The target is a bacterial protein containing a DUF5655 domain. Its site is a stretch of beta strands and adjoining loops, where hydrophobic side chains lie among charged, mostly acidic ones.

Target sequence: MSGNGGATAEIESFIAEWAGDTEPMRQWFERFYLQLKELADVELQFAARPGVSYSMRPKHARQKDRDLFAIVDVIDDDPAARWLSVCFYEDMITDPDERGELIPGGLAGSDGYCFDMFEDDEKLAHYLMARIAEAAVSASR

The binder is a 115-residue nanobody, starting from: QLQLVESGGGLVQAGGSMRLSCAASRNVTNYSVGWHRQAPGKQRELVAKIRKERITYADSVKGRFTISRDNTKNTVYLQMNSLKVEDTAVYYCAAFHHLEDDDYWGQGTQVTVSS

Predicted structure:
Amino acid sequence: MSGNGGATAEIESFIAEWAGDTEPMRQWFERFYLQLKELADVELQFAARPGVSYSMRPKHARQKDRDLFAIVDVIDDDPAARWLSVCFYEDMITDPDERGELIPGGLAGSDGYCFDMFEDDEKLAHYLMARIAEAAVSASR
Amino acid sequence: QLQLVESGGGLVQAGGSMRLSCAASRNVTNYSVGWHRQAPGKQRELVAKIRKERITYADSVKGRFTISRDNTKNTVYLQMNSLKVEDTAVYYCAAFHHLEDDDYWGQGTQVTVSS
């Protein structure tokens, strides 16, 4: 039994009912979901804020002080033009291509390190999949 | 904390132009920064917002107003052209990021368009 229980039914329902004509963003969000679902000892939470964001939040069972190791957000302030924001604690990842940016205090008093994906960008998506894997390894320690 | 200070408001005749500035106390490149306005007796409404290269305008101002930013000064601008009496309102600068629960708001600057 993997640790990928929690909100999987809710996330899958959201993906299935995805509003608007933003199919590439839905497909990449689903790819990130499937990546996280397959990780051992990871539980997913989902926070729906219609008109604001839909937030997929993985936590590794070994994390003691933090409630997540990443945030994969669907930004919904224009439902006809959704986009993705993937955020981390800066100390859990590397950013060799310097594509991320800090949001001071954005993660419960710690800085959030975020990457925005506004369009279908396969290279950025795979880069982010690597960052997600890196954060999961950091969280497992 | 993020502080926002608006400037540039005042009195202008219909058909005129005016530029508002919103000075942020720190870098807001990754925030959705925008302008909202509230006319007497009406609800506050979005006018324009910008996050990186993504810009949104209210339908009532498209083609007349332009939002822009200068990241070296942490400042967001609203250029308002072809002003109409119905543009009269208090204009507020606001910043939002989806990681944060609360929005940041300025104190507002009055724009009055006379006929």
């Amino acid at each position: 039994m993997s640790g990928n229980g929690g909100a999987t039914a809710e996330i899958e329902s959201f993906i299935a009912e995805w509003a608007g004509d933003t199919e590439p963003m839905r497909q990449w969000f689903e790819r990130f979901y499937l990546q996280l679902k397959e990780l051992a000892d990871v539980e997913l939470q989902f926070a729906a804020r219609p008109g604001v964001s839909y937030s997929m939040r993985p936590k590794h069972a070994r994390q003691k002080d933090r409630d997540l190791f990443a945030i994969v957000d669907v930004i919904d302030d224009d439902p006809a033009a959704r986009w993705l924001s993937v955020c981390f604690y800066e100390d859990m990842i590397t950013d060799p291509d310097e594509r991320g940016e800090l949001i001071p205090g954005g993660l419960a008093g710690s800085d959030g390190y975020c990457f925005d994906m506004f369009e279908d960008d396969e290279k950025l998506a795979h880069y982010l999949m690597a960052r997600i894997a890196e954060a999961a390894v950091s969280a497992s320690r | 904390q993020l502080q926002l200070v608006e400037s540039g408001g005042g009195l202008v005749q219909a058909g005129g132009s005016m530029r508002l500035s919103c000075a942020a106390s720190r870098n807001v490149t990754n925030y959705s920064v925008g302008w909202h306005r509230q006319a007497p007796g009406k609800q506050r409404e979005l006018v324009a917002k910008i996050r990186k290269e993504r810009i949104t305008y209210a339908d009532s101002v498209k083609g007349r107003f332009t939002i822009s930013r200068d990241n070296t000064k942490n400042t967001v601008y609203l250029q308002m052209n072809s002003l109409k009496v119905e543009d009269t309102a208090v204009y507020y600068c606001a910043a939002f990021h989806h990681l944060e629960d609360d929005d940041y708001w300025g104190q507002g600057t009055q724009v009055t368009v006379s006929s």

Numbering runs sequentially along each chain and follows no antibody scheme. All structures and binding outcomes here are computed, not measured.

At the start, the binder's CDR3 sets Leu99 among the target's Cys87, Ile103, Leu107 and Cys114, while its His98 hydrogen-bonds to target Asp73 and Ser85. CDR2 brings Lys49, Arg51, Lys52 and Arg54 to a surface that includes target Asp77, Trp83, Asp116 and Phe118. Each mutant is built on the best design so far, the baseline, and compared with it.

The first mutant carries Thr56Ile in CDR2, and the prediction flags a possible loss of affinity. Threonine has no steady partner, whereas isoleucine reaches target Asp78, and binder Leu99 picks up target Ile71. These added contacts do not explain the loss, and the swap is set aside.

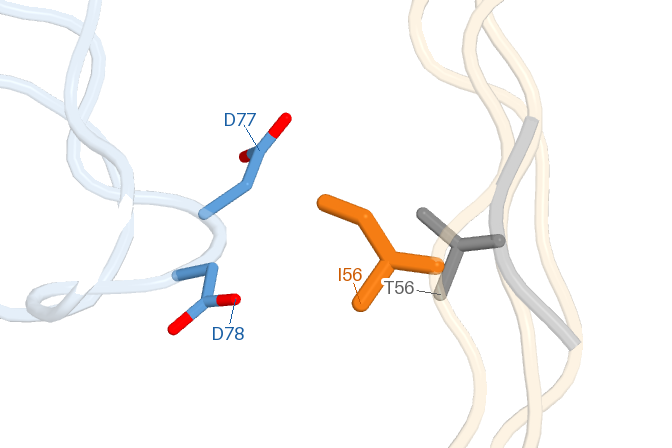
Thr56Ile beside target Asp77 and Asp78, with the old side chain in gray, the new one in orange and target residues in blue. Throughout, dashed lines are the polar contacts of just the one model drawn; the discussion ignores those that don't recur across predictions.

With Arg54Tyr, also in CDR2, the modelled complex is likely looser than the baseline's. Arginine lies against target Ala81, Trp83 and Phe118 and hydrogen-bonds to the Ala81 backbone. Tyrosine cannot be placed reliably, so we can only suspect that a rigid ring fails to reproduce that arrangement.

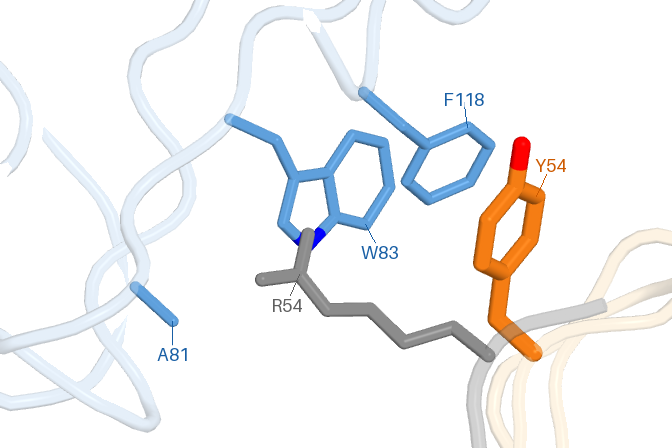
Arg54Tyr with target Ala81, Trp83 and Phe118.

Relative to the baseline, Lys49Ile in CDR2 together with Leu99Asp in CDR3 is predicted to strongly disfavor complex formation. The pair removes the lysine that forms a salt bridge with target Asp77 and puts a charge where leucine fills a hydrophobic patch. Either could be costly, but the mutant's pose is uncertain and the effects cannot be separated here.

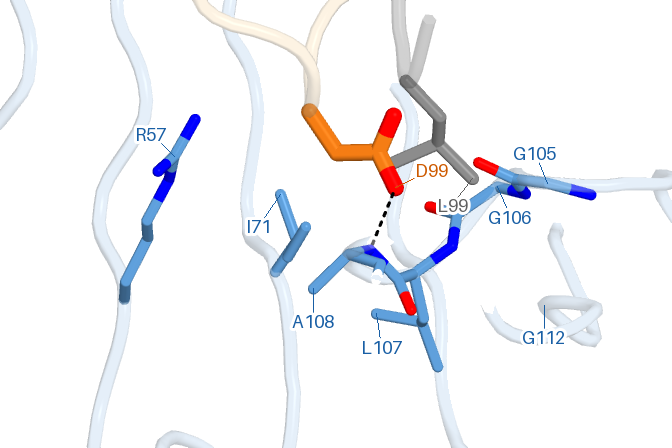
Leu99Asp amid target Arg57, Ile71 and the loop around Leu107.

Arg54Met in CDR2 is computed to be an affinity-reducing swap. Methionine still touches target Trp83 and Phe118 but loses Ala81, backbone hydrogen bond included. Covering the aromatic rings is apparently only part of what arginine does, and the starting design remains the baseline.

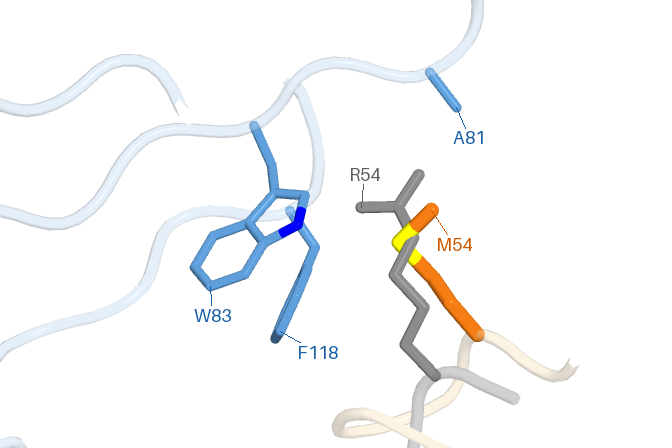
Arg54Met near target Ala81, Trp83 and Phe118.

A mutant combining Thr56Ile in CDR2 with His97Ser in CDR3 may well bind more tightly than the baseline, by prediction. Ile56 again meets target Asp78. Binder residue 97 trades histidine's contact with target Ile103 for a hydrogen bond from its own backbone to target Arg49. Binder Lys49 gains hydrogen bonds to the backbone of target Gly51 and Asp77, although binder Arg51 loses its salt bridge to target Asp116, and binder Arg54 its bond to target Ala81.

Since Thr56Ile alone is unfavorable, the serine probably matters, perhaps by letting the loops resettle, but it is never tested without the isoleucine. Both swaps enter the baseline.

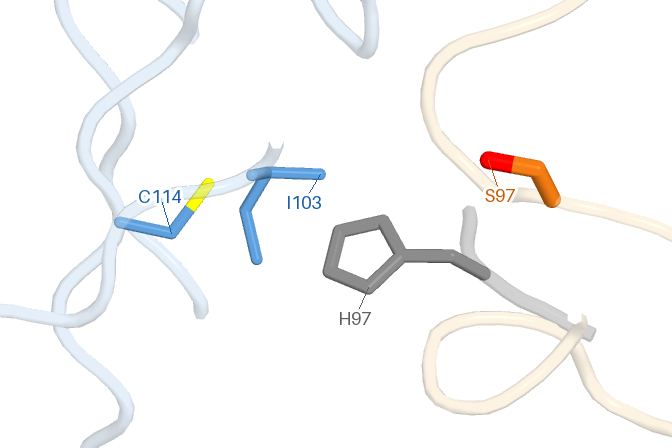
His97Ser with target Ile103 and Cys114.

Lys49Tyr in CDR2 is flagged for a possible drop in predicted affinity. Lysine pairs with target Asp77 and bonds to the backbone there and at Gly51, while tyrosine finds no lasting partner. Binder Arg51 also lets go of target Ile75 and Asp77. A flexible amine seems to suit this polar spot better than a ring, so lysine stays.

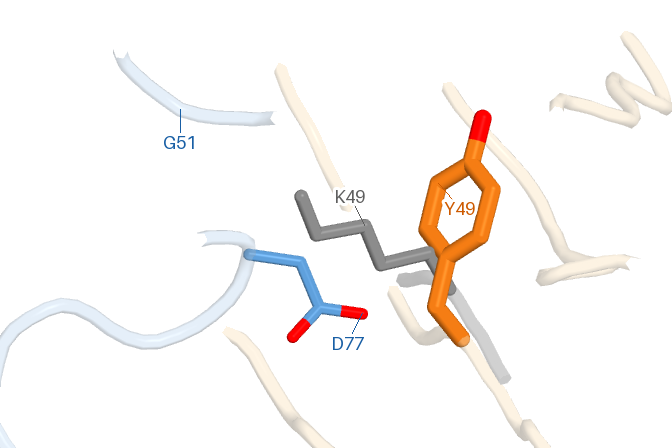
Lys49Tyr beside target Gly51 and Asp77.

The complex bearing Ser97Phe in CDR3 is expected to be much looser than the baseline's. Phenylalanine leans on target Ile103 and Gly106, but the backbone hydrogen bond to target Arg49 disappears. Histidine also touches Ile103 without making that bond, which suggests that a ring here holds the loop in a less useful position.

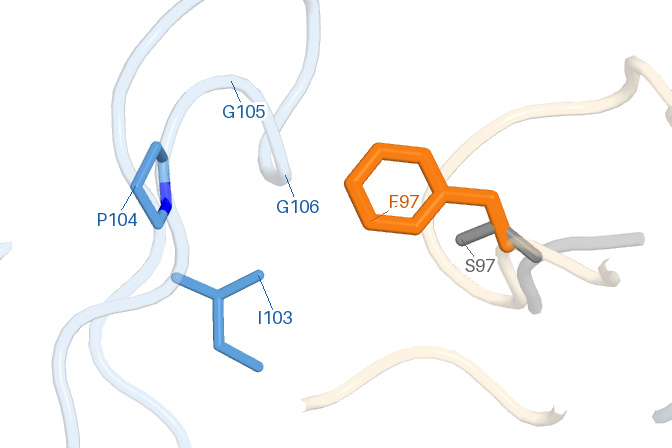
Ser97Phe alongside target Ile103, Pro104, Gly105 and Gly106.

Against the baseline, Arg51Leu in CDR2 seems to favor complex formation in the model. Arginine contacts target Ile75 and Trp83 and forms a salt bridge with Asp77; leucine rests against Asp77 and Trp83. Binder Arg54 regains its bond to the target Ala81 backbone while losing touch with Phe118. A compact hydrophobe beside the tryptophan may be worth more than the charge pair, and Leu51 is carried forward.

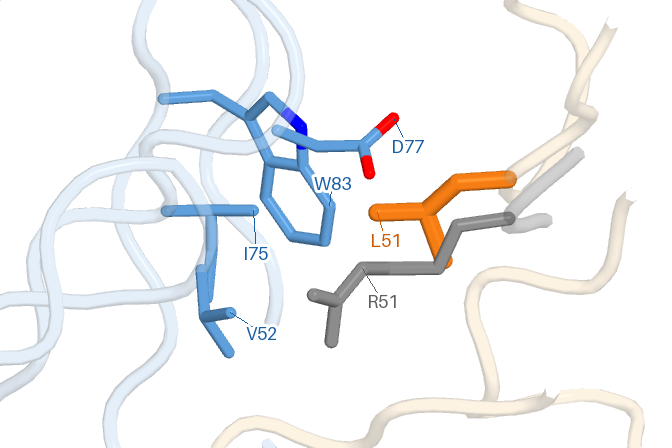
Arg51Leu among target Val52, Ile75, Asp77 and Trp83.

At the same position, Leu51Val is computed to reduce affinity sharply. Valine keeps target Asp77 and Trp83 as neighbors, so the local contacts say little. Farther off, binder His98 leaves target Asp73 for Val52 and Ser53, and binder Lys52 loses a salt bridge to target Glu101. The shorter, beta-branched side chain may shift how the whole binder sits.

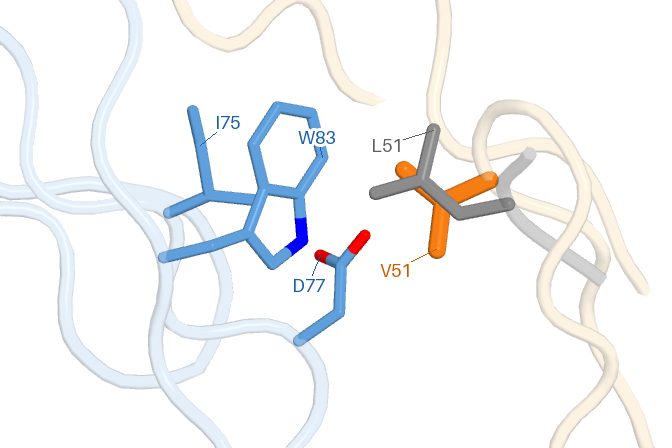
Leu51Val with target Ile75, Asp77 and Trp83.

Taken alone, Lys52Phe in CDR2 is predicted to bind less tightly than the baseline. Both side chains lie against target Trp83 and Phe118, but only lysine also pairs with target Glu101 and Asp116. Its hydrocarbon stem already serves the rings, so phenylalanine probably gives up the charge for little return.

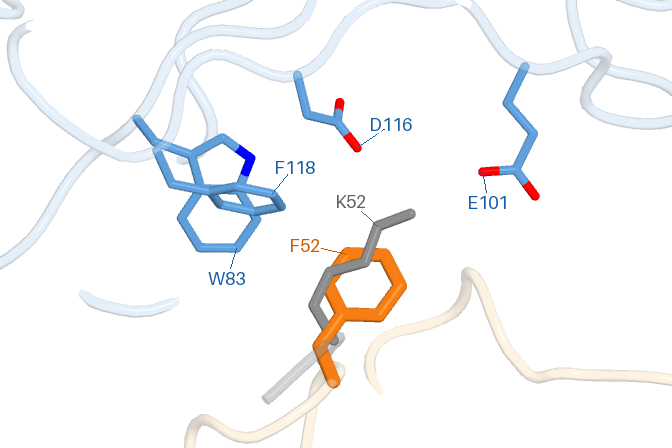
Lys52Phe near target Trp83, Glu101, Asp116 and Phe118.

For Ser32Arg in CDR1, the prediction flags a possible large loss of affinity. Serine hydrogen-bonds to target Asp77. Arginine makes a salt bridge there and reaches the backbone of target Val52, but Asp77 loses its backbone bond to binder Lys49 and its contact with binder Leu51. The long side chain may be crowding its neighbors.

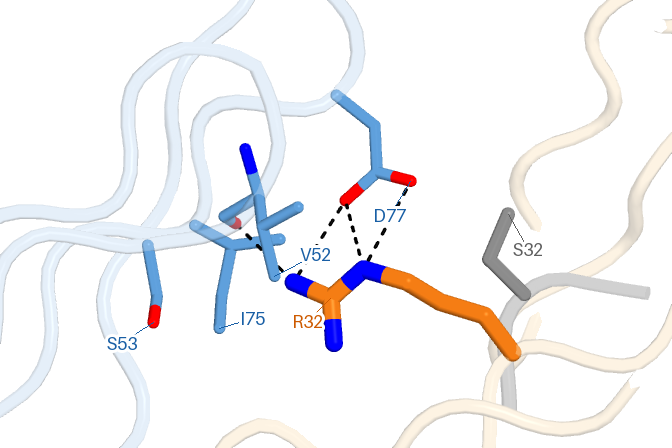
Ser32Arg among target Val52, Ser53, Ile75 and Asp77.

With Ser32Leu, the modelled complex is likely tighter than the baseline's. Leucine replaces the hydrogen bond to target Asp77 with plain van der Waals contact. That aspartate switches its salt bridge from binder Lys49 to binder Arg54, and binder Asn30 comes away from target Ile103. Moderate, uncharged bulk may fill the space without competing for the carboxylate. Leu32 joins the baseline.

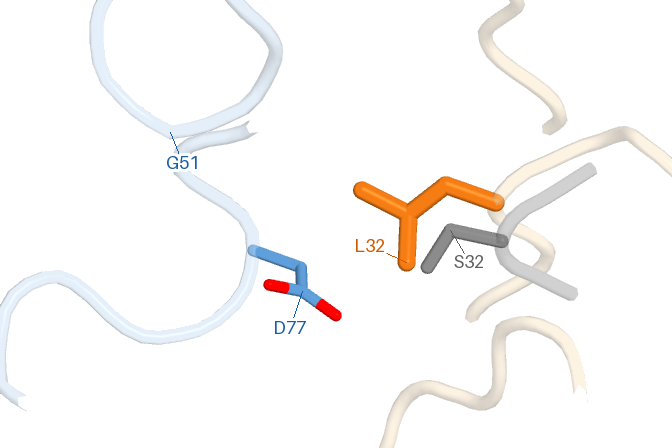
Ser32Leu beside target Gly51 and Asp77.

Relative to this baseline, Arg54Leu in CDR2 is expected to disfavor complex formation heavily. Arginine now pairs with target Asp77, bonds to the Ala81 backbone and covers Trp83 and Phe118. The model gives leucine no dependable placement, but its side chain could supply neither the charge nor the hydrogen bond.

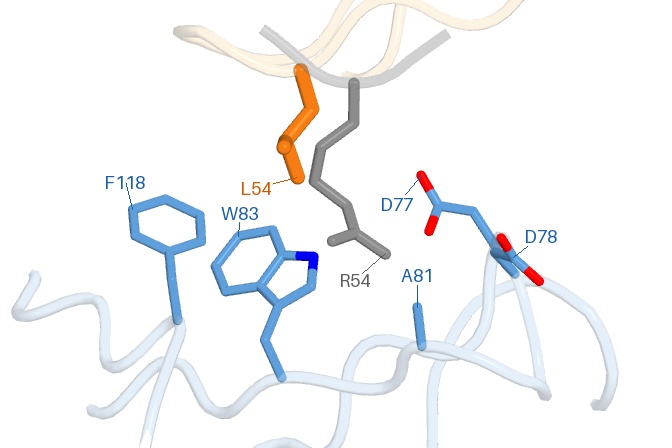
Arg54Leu with target Asp77, Asp78, Ala81, Trp83 and Phe118.

Leu51Trp in CDR2 is predicted to be a strongly affinity-reducing swap. Tryptophan retains leucine's contacts with target Asp77 and Trp83 and adds Ile75, yet binder Lys52 loses its hold on Trp83. The indole is plausibly too large. With valine and arginine also trailing leucine, this position appears selective for shape and size.

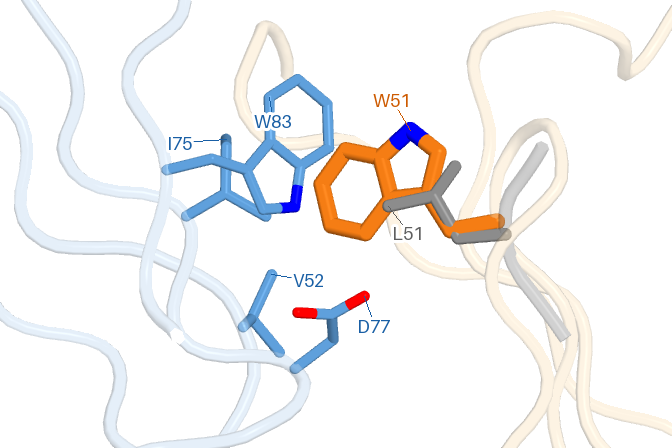
Leu51Trp among target Val52, Ile75, Asp77 and Trp83.

On its own, Arg54Gly in CDR2 may well bind far less tightly than the baseline, as modelled. Glycine keeps none of arginine's contacts with target Asp77, Ala81, Trp83 or Phe118. The simplest reading is that the missing side chain holds this part of the interface together, though extra loop flexibility could contribute.

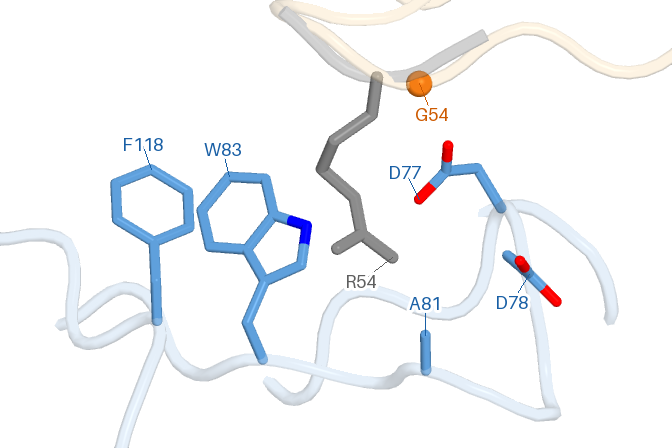
Arg54Gly near target Asp77, Asp78, Ala81, Trp83 and Phe118.

Asp103Lys in CDR3 is flagged for a possible steep fall in computed affinity. The aspartate forms a salt bridge with target Arg49, and lysine would bring like charges together. Repulsion is a reasonable inference, although the mutant's structure is too uncertain to show it.

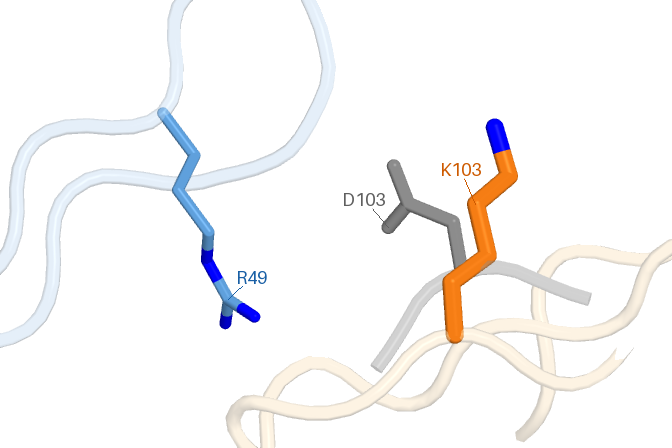
Asp103Lys with target Arg49.

The complex carrying Leu99Asp as its only new swap is predicted to be far looser than the baseline's. Leucine nestles among target Ile71, Cys87, Leu107 and Cys114. Aspartate keeps Ile71 and bonds to the Leu107 backbone but abandons the cysteines. Binder His98 also loses its bond to target Ser85, and binder Lys52 its bridge to target Glu101. Burying a carboxylate probably costs more than the new bond repays, and may have hurt the earlier mutant with Lys49Ile too.

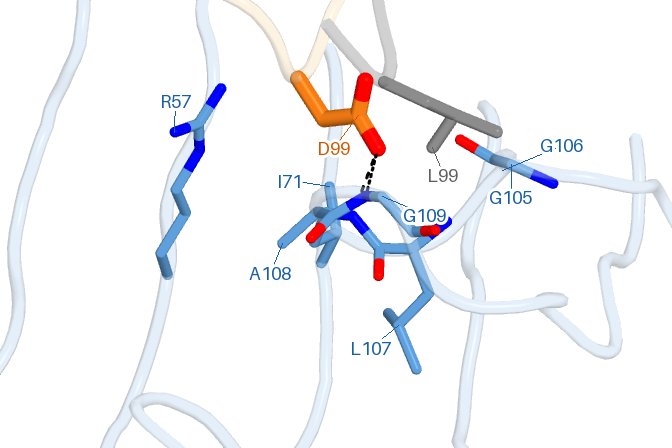
Leu99Asp beside target Arg57, Ile71 and the loop from Gly105 to Gly109.

Compared with the baseline, Ile56Val in CDR2 seems to leave modelled complex formation about the same. Valine touches target Asp78 just as isoleucine does, while binder Leu32 gains contact with target Val52 and binder Lys49 a bond to the target Gly51 backbone. The extra carbon appears dispensable, but with no clear gain, Ile56 stays.

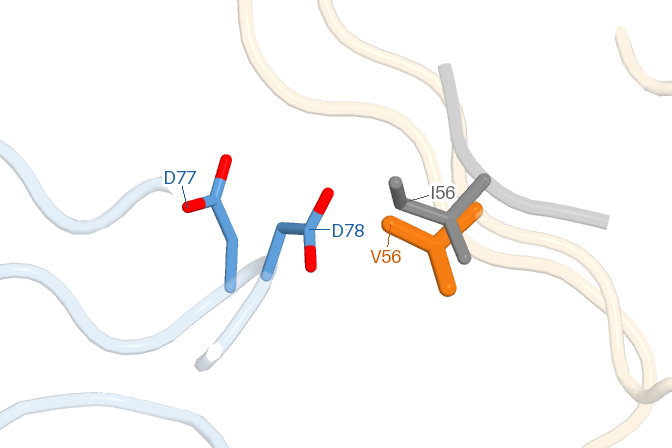
Ile56Val next to target Asp77 and Asp78.

The best design overall carries Ser32Leu, Arg51Leu, Thr56Ile and His97Ser. It is predicted to bind far better than the starting nanobody, and its interface is modelled with confidence.

Final sequence: QLQLVESGGGLVQAGGSMRLSCAASRNVTNYLVGWHRQAPGKQRELVAKILKERIIYADSVKGRFTISRDNTKNTVYLQMNSLKVEDTAVYYCAAFSHLEDDDYWGQGTQVTVSS

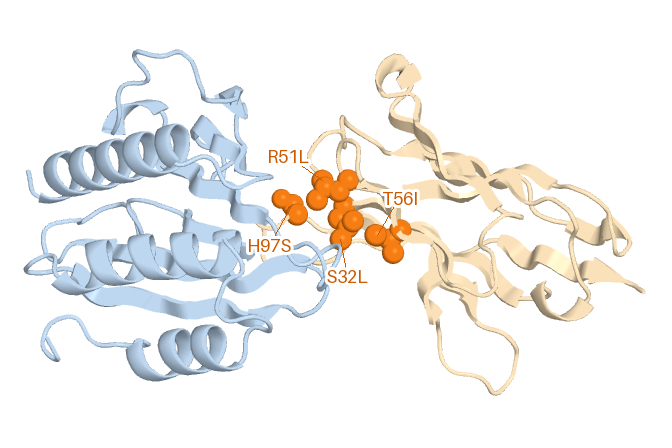
The whole final complex, with the target in pale blue, the binder in pale orange and the side chains that differ from the start as orange spheres.

The predictions favor a binder that grips this target with both CDR2 and CDR3. In CDR3, they want a hydrophobe such as Leu99 in the patch formed by target Ile71, Cys87, Leu107 and Cys114. They also favor an acid at binder position 103 facing target Arg49, and a small residue like Ser97 whose backbone can reach the same arginine. Binder His98 bonds to target Asp73 and Ser85, binder Phe96 touches target Val52, and binder Asp101 pairs with target Arg57, though no swap tests these.

Around target Asp77, Trp83 and Phe118, the preference is for long basic side chains alongside medium aliphatic ones. On the binder, Arg54 outperforms every replacement tried, Lys52 serves both aromatic and acidic partners, and Lys49 bonds to the target backbone. Leucine is the best residue tried at binder positions 32 and 51, while position 56 takes isoleucine or valine about equally.

What the predictions discourage in the binder is an aromatic ring at 49, 51, 52, 54 or 97, shortening Leu51 to valine, an acid at 99 and a reversed charge at 103. Nor does an acidic site call for positive charge everywhere: arginine at binder position 32 or 51 makes a salt bridge to target Asp77, yet leucine is predicted to bind better at both.